Q: The target is a sigma-70 family RNA polymerase sigma factor from Clostridium, possibly just one domain: MDKVKKTELLLKEYTFLCSKIQNLELEIETLKDIRNYQGDGGLAGVNYNKIPTSKTYKITSIVENELISNINLISKYEYELNTMKKLKQKVENALTALKERDKKIIQLFYFNKISNKEVAKVIDLTEQGLSKAKRKIINQMSEIIFVS

The starting design is a 92-residue minibinder: SEEIERLKRNKKIIEKLIEVVRRLQKKLDEVFEKQLEEILENVEDEEDKEEKKHELKVEYLTRNFAYNQKISKYKALLAEAEELLEEEEEAQ

Here is the predicted structure of the unmutated complex.
């Protein structure tokens, strides 16, 4: 997929990307409380002299595995979050480079999903003029977002 | 006894795992409500509005189902730990 098509797709999905970032941040924040229970053997600070019963060992093992699983999930989510934040920042950097009219075109058409006809009215262009402007804007943004 | 201490500690951790999942569910509900309001307020086209509402609802239901499964798992594990703890305390 060429960078112009990638840029247009990214703009269409920008608000969804922002929502996914927010959700993931909240999940990570909440999961981090679990880290307080991790330590050598998963039950830090307790020294036992006897071998546990088979039933107690089974429960202890499941609990320890769940702690490890949730800690690994935090790391996975932090990696995914970083990737999404970098992509979001590239879009925002490209938006900052635009003239105010061009930025408003992107906000109205791509982010707010307002029709071509209505955006053209707001910006004081014909629909054909708006389509030409959008193509120019996408080309410009694609060069900023996808630096070679 | 050590066995009772082990079971009490396991129980405490399981209860914390349940609490964390319930907090995740509460935050999911709050985010869903806010994002739904944003769609209703900001999306003008009715077909696009319905598509975005559908996508949001699918994501919400998928995540909520996964959280419910975790809670069910942890509650079963908690019940097992509580039963063993009661047995050990009676044996003393």
């Amino acid at each position: 997929m060429d960078k112009v098509k990638k840029t247009e797709l990214l703009l269409k999905e920008y608000t969804f990307l922002c929502s996914k970032i927010q959700n993931l941040e909240l999940e990570i924040e909440t999961l981090k409380d679990i880290r307080n229970y991790q330590g050598d053997g998963g039950l830090a600070g307790v020294n036992y002299n006897k071998i546990p019963t088979s039933k107690t060992y089974k429960i202890t093992s499941i609990v320890e595995n769940e702690l490890i699983s949730n800690i690994n999930l935090i790391s996975k989510y932090e990696y995914e979050l970083n990737t999404m934040k970098k992509l979001k920042q590239k879009v925002e950097n490209a938006l900052t480079a635009l003239k105010e009219r061009d930025k408003k075109i992107i906000q109205l058409f791509y982010f707010n999903k307002i029709s071509n006809k209505e955006v053209a009215k707001v910006i004081d262009l014909t629909e054909q003029g708006l389509s030409k402007a959008k193509r120019k804007i996408i080309n410009q943004m694609s060069e900023i977002i996808f630096v070679s | 006894s050590e066995e009772i201490e082990r079971l009490k500690r396991n129980k405490k951790i399981i209860e914390k795992l349940i609490e964390v999942v319930r907090r995740l569910q509460k935050k999911l509900d709050e985010v869903f409500e806010k994002q739904l309001e944003e769609i209703l307020e900001n999306v003008e086209d009715e077909e696009d509005k319905e598509e975005k509402k559908h996508e949001l609802k699918v994501e919400y239901l998928t995540r909520n189902f996964a959280y419910n499964q975790k809670i069910s798992k942890y509650k079963a594990l908690l019940a097992e730990a509580e039963e063993l703890l009661e047995e050990e305390e009676e044996a003393q």

How does it sit?

A: Its two helices lie along the target's helices. On the first, Ile13, Ile14, Leu17, Val20 and Leu24 cover a largely nonpolar strip including the target's Leu31, Ile34, Tyr37, Val63 and Leu67. On the second, Arg63 and Lys73 pair with the target's Glu27 and Glu66. All structures and outcomes here are model predictions, not experimental findings.

Q: Trial 1 changes asparagine 42 to histidine and arginine 63 to threonine. What happens?

A: The pair is predicted to be tolerated, and the start remains the reference. Position 42, ending the first helix, grazes the target's Asn112 either way. Thr63 loses the salt bridge to the target's Glu27, apparently a dispensable one.

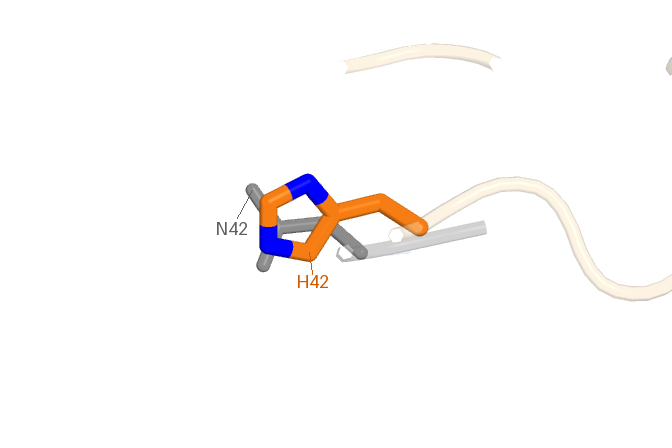
Asparagine 42 to histidine, old side chain gray and new orange, with no target residue (blue in other close-ups) near enough to draw. Here and below, any dashes link polar atoms that lie close in one sampled model; the text counts only contacts that most of the models share.

Q: Trial 2 tries asparagine 10 to histidine and glutamate 80 to isoleucine, one on each helix.

A: The modelled interface deteriorates sharply. His10 keeps the hydrogen bond to the target's Thr60 but leaves its Ile59, which binder position 80 now only brushes. Uncovering that hydrophobic residue may be costly, though neither change is isolated.

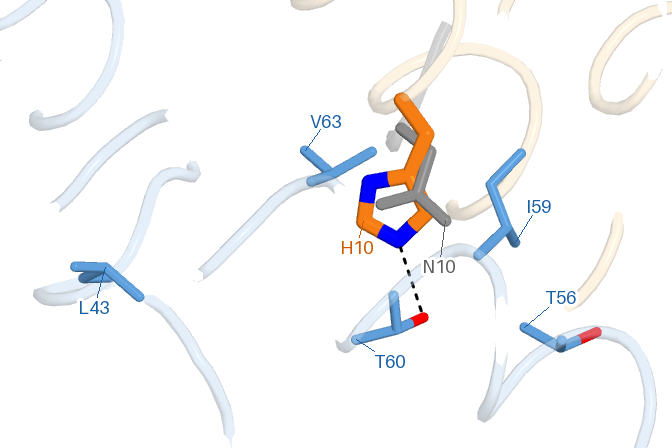
Asparagine 10 to histidine, with target Ile59, Thr60 and Val63.

Q: What about trial 3, lysine 27 to histidine and lysine 34 to arginine, on the first helix?

A: This is predicted to stabilize the complex and becomes the reference. Lys27 rested against the target's Leu26 alone; His27 adds Asn23 and Glu27, and hydrogen-bonds to Asn23's backbone. Binder Arg34 also bonds to Asn23, where lysine had no steady partner. Both offer hydrogen-bond donors to this polar patch, and either could explain the gain.

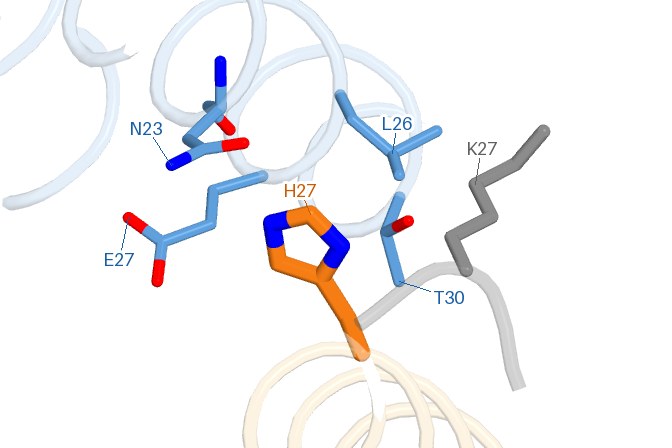
Lysine 27 to histidine, with target Asn23, Leu26, Glu27 and Thr30.

Q: Trial 4 changes valine 31 to tyrosine, between those positions.

A: The modelled interface improves, and Tyr31 is carried forward. Valine hardly reached the target's Asn23, whereas the larger ring lies against both Lys20 and Asn23, probably filling a gap. Nearby, binder His27, Gln35 and Glu38 gain hydrogen bonds.

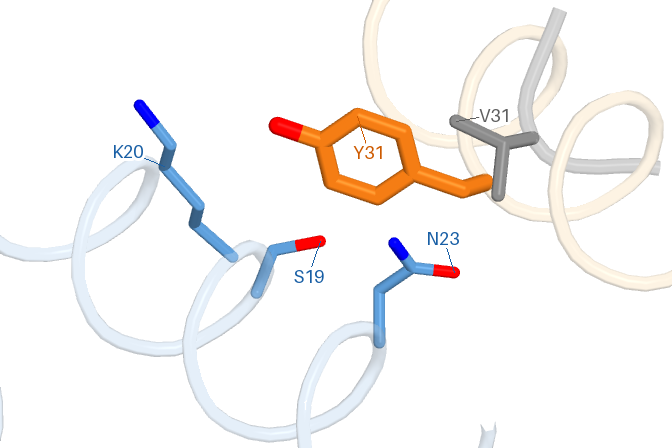
Valine 31 to tyrosine, with target Ser19, Lys20 and Asn23.

Q: And trial 5, asparagine 10 to threonine?

A: It is predicted to be neutral, so the reference stands. Threonine gives up the target's Ile59 and the hydrogen bond to Thr60, but sits against Thr60 and Val63. Its methyl group may compensate through nonpolar contact.

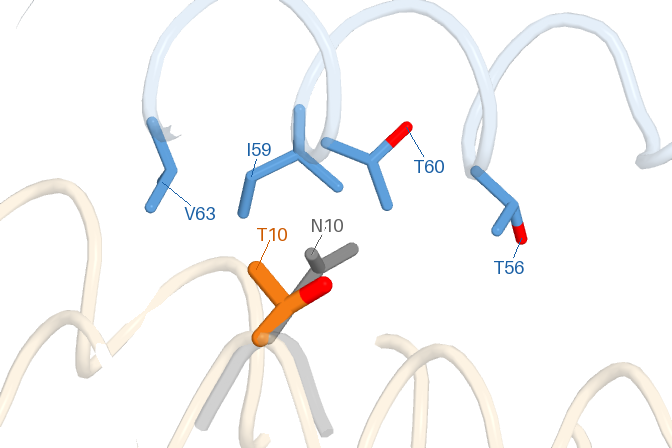
Asparagine 10 to threonine, with target Ile59, Thr60 and Val63.

Q: Trial 6 alters both ends of the first helix: glutamate 2 to tyrosine and asparagine 42 to phenylalanine.

A: The modelled interface holds level, and neither is kept. Tyr2 trades backbone hydrogen bonds with the target's Asn49 and Lys50 for contact with Val46 and Pro52. Binder Phe42 meets the target's Lys113, as asparagine did.

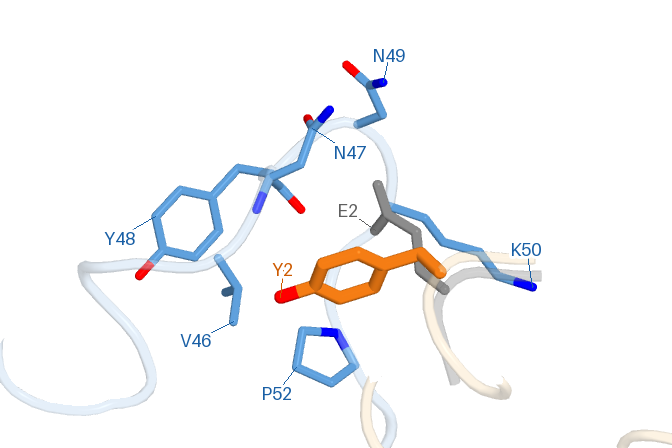
Glutamate 2 to tyrosine, with target Val46, Asn49, Lys50 and Pro52.

Q: Trial 7 combines glutamate 2 to tyrosine, asparagine 10 to threonine, glutamine 35 to asparagine and glutamate 38 to isoleucine.

A: The set is predicted to be advantageous, and all four enter the reference. Tyr2 only skims the target's Pro52, Thr10 again meets its Thr60 and Val63, and Asn35 preserves the bond to its Ser19. Binder Ile38 exchanges a hydrogen bond to the target's Thr15 for packing against Thr15 and Phe16. A hydrocarbon beside that aromatic ring is a plausible source of the gain, but is not tested alone.

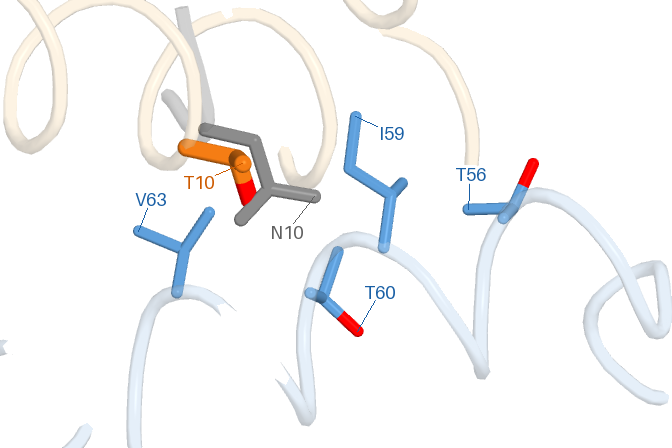
Asparagine 10 to threonine, with target Thr56, Ile59, Thr60 and Val63.

Q: How does trial 8 fare, with arginine 23 to lysine and valine 43 to glycine?

A: Both together are predicted to be tolerated, without displacing the reference. Lys23 stays against the target's Thr30 but drops the salt bridge to Asp33. In the binder's loop, Gly43 forms a backbone-to-backbone hydrogen bond with the target's Lys113, which valine scarcely touched.

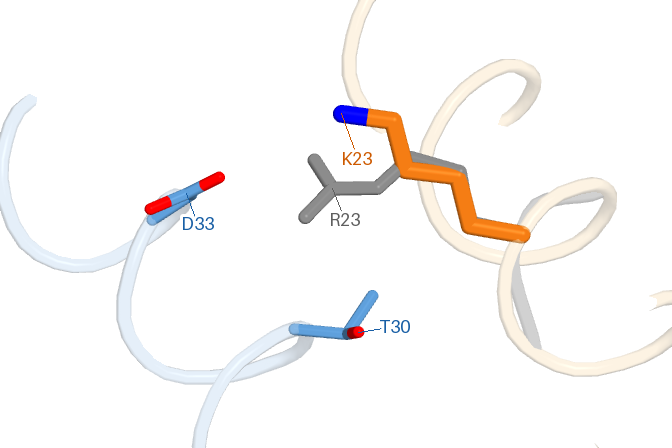
Arginine 23 to lysine, with target Thr30 and Asp33.

Q: Trial 9 is glutamate 80 to leucine, on the second helix.

A: Predicted stability is about the same, and glutamate stays. Both side chains lean on the target's Ile59, so the contact seems not to need a charge.

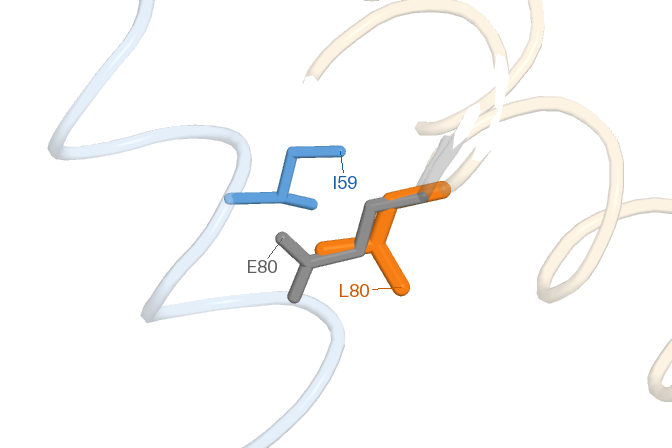
Glutamate 80 to leucine, with target Ile59.

Q: Trial 10 brings arginine 6 to tryptophan, leucine 17 to tyrosine, tyrosine 31 to proline and arginine 63 to glutamine.

A: These are predicted to be severely damaging. Binder Trp6 and Tyr17 gain contacts, around the target's Pro52 and Val63 respectively. However, Pro31 loses the target's Ser19 and Lys20, and Gln63 loses its Asn23 and Glu27. Proline, lacking a backbone hydrogen to donate, disrupts helices and is a likely culprit, though the four effects cannot be separated.

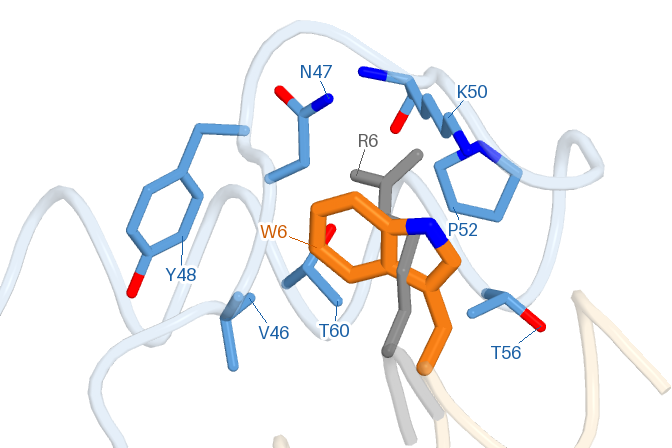
Arginine 6 to tryptophan, with target Val46, Tyr48, Pro52 and Thr60.

Q: Trial 11 changes arginine 9 to tryptophan, lysine 16 to arginine, arginine 23 to tyrosine and leucine 24 to tyrosine, all on the first helix.

A: The combination is predicted to destabilize the complex greatly. Trp9 reaches the target's loop around Asp40, and Arg16 gains a salt bridge to the target's Asp33. But Tyr23 loses its own bridge there, both new tyrosines leave the target's Thr30, and binder His27 loses its hydrogen bonds. The rings may be too bulky for this stretch.

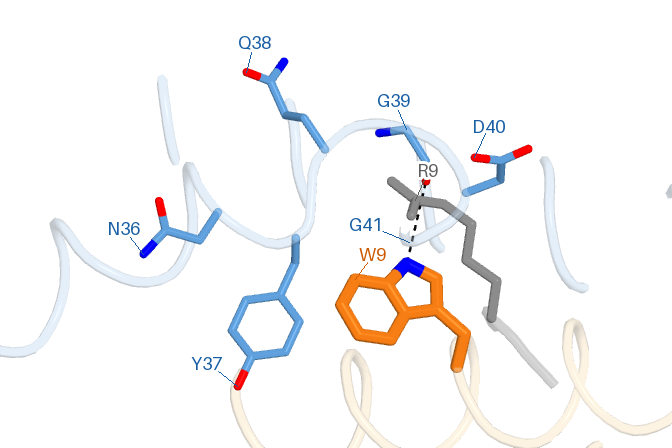
Arginine 9 to tryptophan, with target Tyr37, Gly39, Asp40 and Gly41.

Q: Trial 12 pairs lysine 16 to leucine with valine 43 to glycine.

A: The modelled interface neither improves nor deteriorates, so the reference is retained. Leu16 leaves the target's Asp33 but keeps Tyr37, a suitable partner for a hydrocarbon. Binder Gly43 again bonds to the backbone of the target's Lys113.

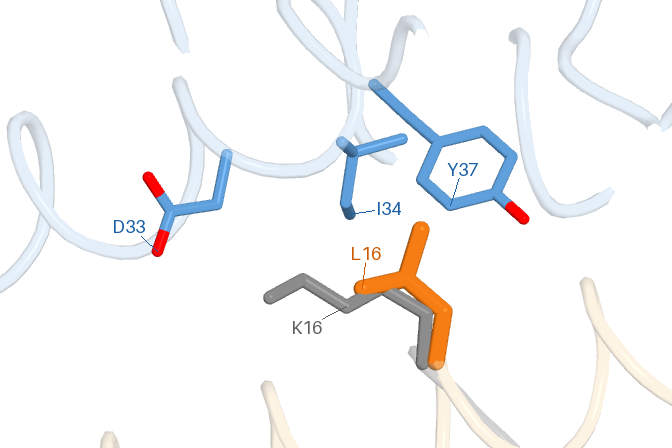
Lysine 16 to leucine, with target Asp33, Ile34 and Tyr37.

Q: What of trial 13, isoleucine 13 to alanine and arginine 23 to lysine?

A: They are predicted to be tolerated, but are not adopted. The smaller Ala13 loses the target's Val63 and Leu67, keeps Tyr37, and adds Leu43 and a backbone hydrogen bond to Tyr37, perhaps offsetting the loss. This time binder Lys23 retains the bridge to the target's Asp33.

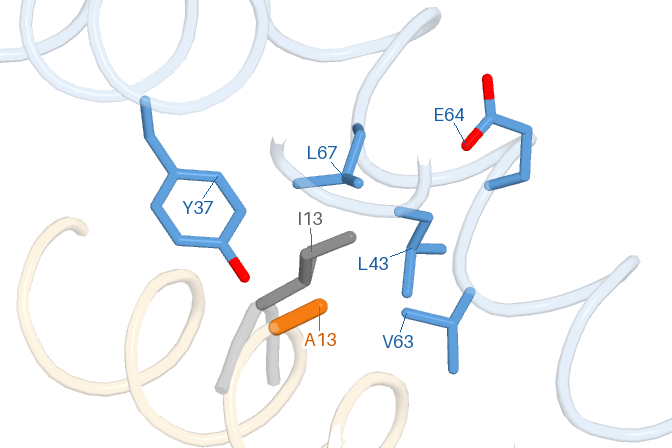
Isoleucine 13 to alanine, with target Tyr37, Leu43, Val63 and Leu67.

Q: Trial 14 changes lysine 70 to glutamate, on the second helix.

A: That is predicted to be damaging. Lysine hydrogen-bonded to the target's Asn70; glutamate loses this bond and puts a negative charge near the target's Glu66. Repulsion probably contributes.

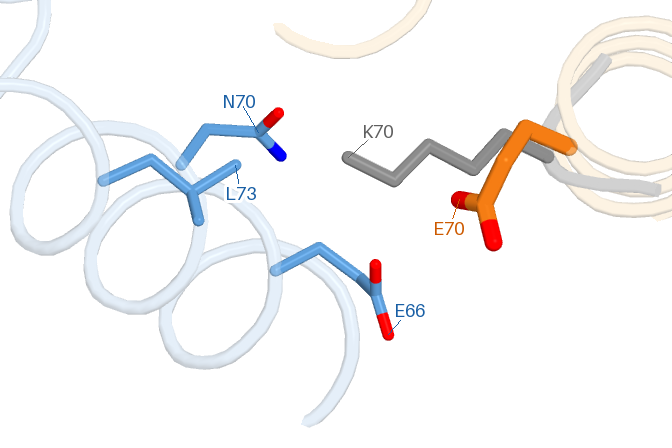
Lysine 70 to glutamate, with target Glu66, Asn70 and Leu73.

Q: Trial 15 tries valine 20 to isoleucine and lysine 52 to asparagine.

A: The predicted effect is negligible, leaving the reference in place. Ile20 adds the target's Thr30 to valine's contact with Ile34. On the binder's second helix, Asn52 loses the target's Phe16 and a salt bridge to Glu13. The effects may cancel, or both be small.

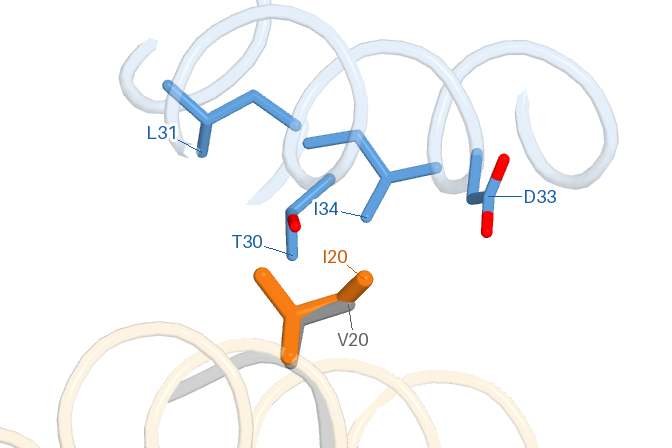
Valine 20 to isoleucine, with target Thr30, Leu31 and Ile34.

Q: And arginine 6 to valine, in trial 16?

A: The modelled interface is about as good, and arginine stays. It only grazed the target's Thr60, while valine settles against Thr56. This end of the first helix seems permissive.

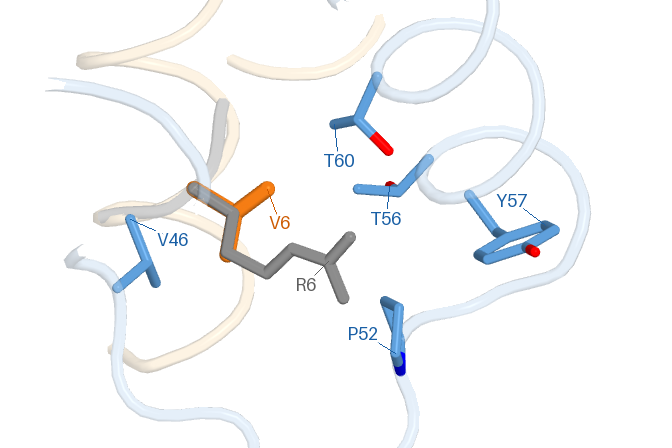
Arginine 6 to valine, with target Pro52, Thr56 and Thr60.

Q: Trial 17 takes valine 43 to glycine alone.

A: It is predicted to be neutral and is not kept. Glycine's flexibility may permit the recurring backbone bond to the target's Lys113, but that brings no net gain.

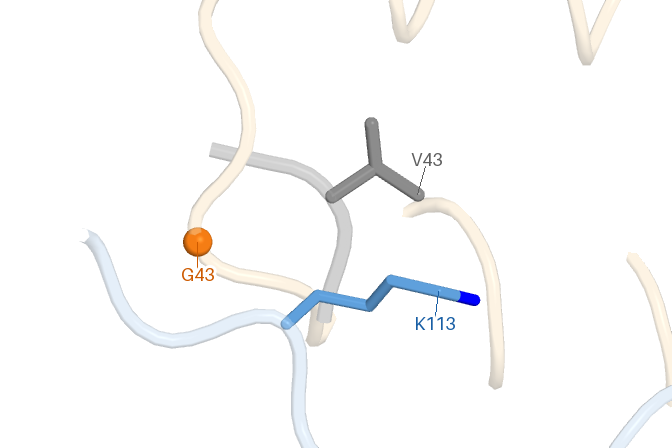
Valine 43 to glycine, the old binder laid onto the new pose, with target Lys113.

Q: Trial 18 is leucine 84 to methionine, late in the second helix.

A: Methionine is predicted to be tolerated, with the reference unchanged. The longer side chain extends leucine's contact with the target's Lys55 to Thr56 and Ile59. The contacts do not explain why this fails to help.

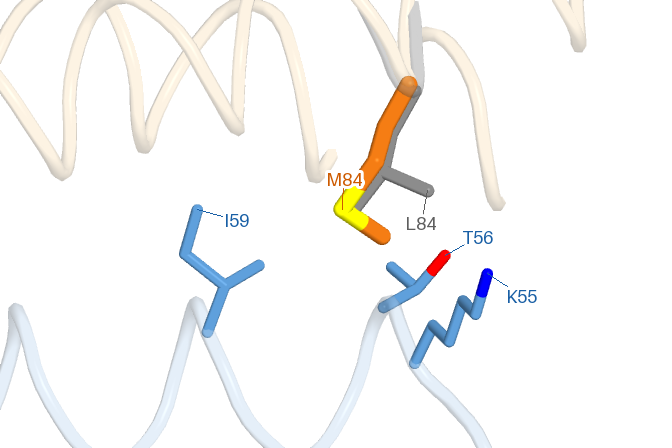
Leucine 84 to methionine, with target Lys55, Thr56 and Ile59.

Q: What does trial 19, arginine 9 to tyrosine, do?

A: Predicted stability hardly moves, so the reference stands. Arginine just brushed the target's Asp40; tyrosine lies against Asp40 and Gly41 and hydrogen-bonds to Tyr37's backbone. Gripping this loop apparently adds little.

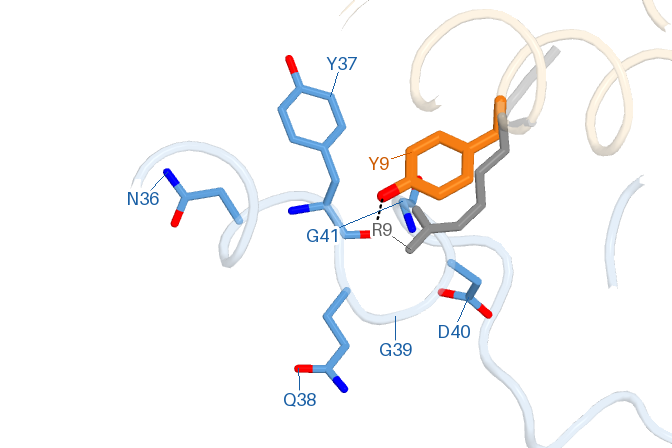
Arginine 9 to tyrosine, with target Tyr37, Asp40 and Gly41.

Q: Which design is best overall?

A: The one from trial 7, with Tyr2, Thr10, His27, Tyr31, Arg34, Asn35 and Ile38. Its modelled interface is confident and greatly improved over the start. Its sequence is: SYEIERLKRTKKIIEKLIEVVRRLQKHLDEYFERNLEIILENVEDEEDKEEKKHELKVEYLTRNFAYNQKISKYKALLAEAEELLEEEEEAQ

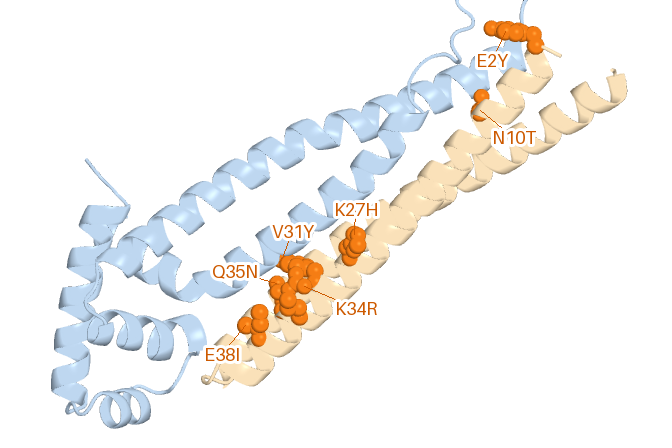
The whole final complex, target pale blue and binder pale orange, with side chains that differ from the start as orange spheres.

Q: What does this target want from a binder?

A: The predictions favor an unbroken first helix that fits the target from Thr15 to Glu27. The clearest gain is tyrosine at binder position 31, against the target's Lys20 and Asn23. Supported only in combination are hydrogen-bond donors at binder positions 27 and 34, and a hydrophobic residue at 38 beside the target's Phe16.

Modest nonpolar side chains at binder positions 13, 14, 20 and 24 cover the central strip. On the second helix, Lys73, Tyr74, Arg63 and Tyr67 answer the target's Glu66 and Glu27, and lysine is favored over glutamate at binder position 70.

Avoid negative charge near the target's Glu66. On evidence from combined changes, also avoid proline at binder position 31, aromatic rings at 23 and 24, and histidine 10 together with isoleucine 80. Extra contacts at binder positions 6, 9, 43 and 84 bring no predicted benefit on their own.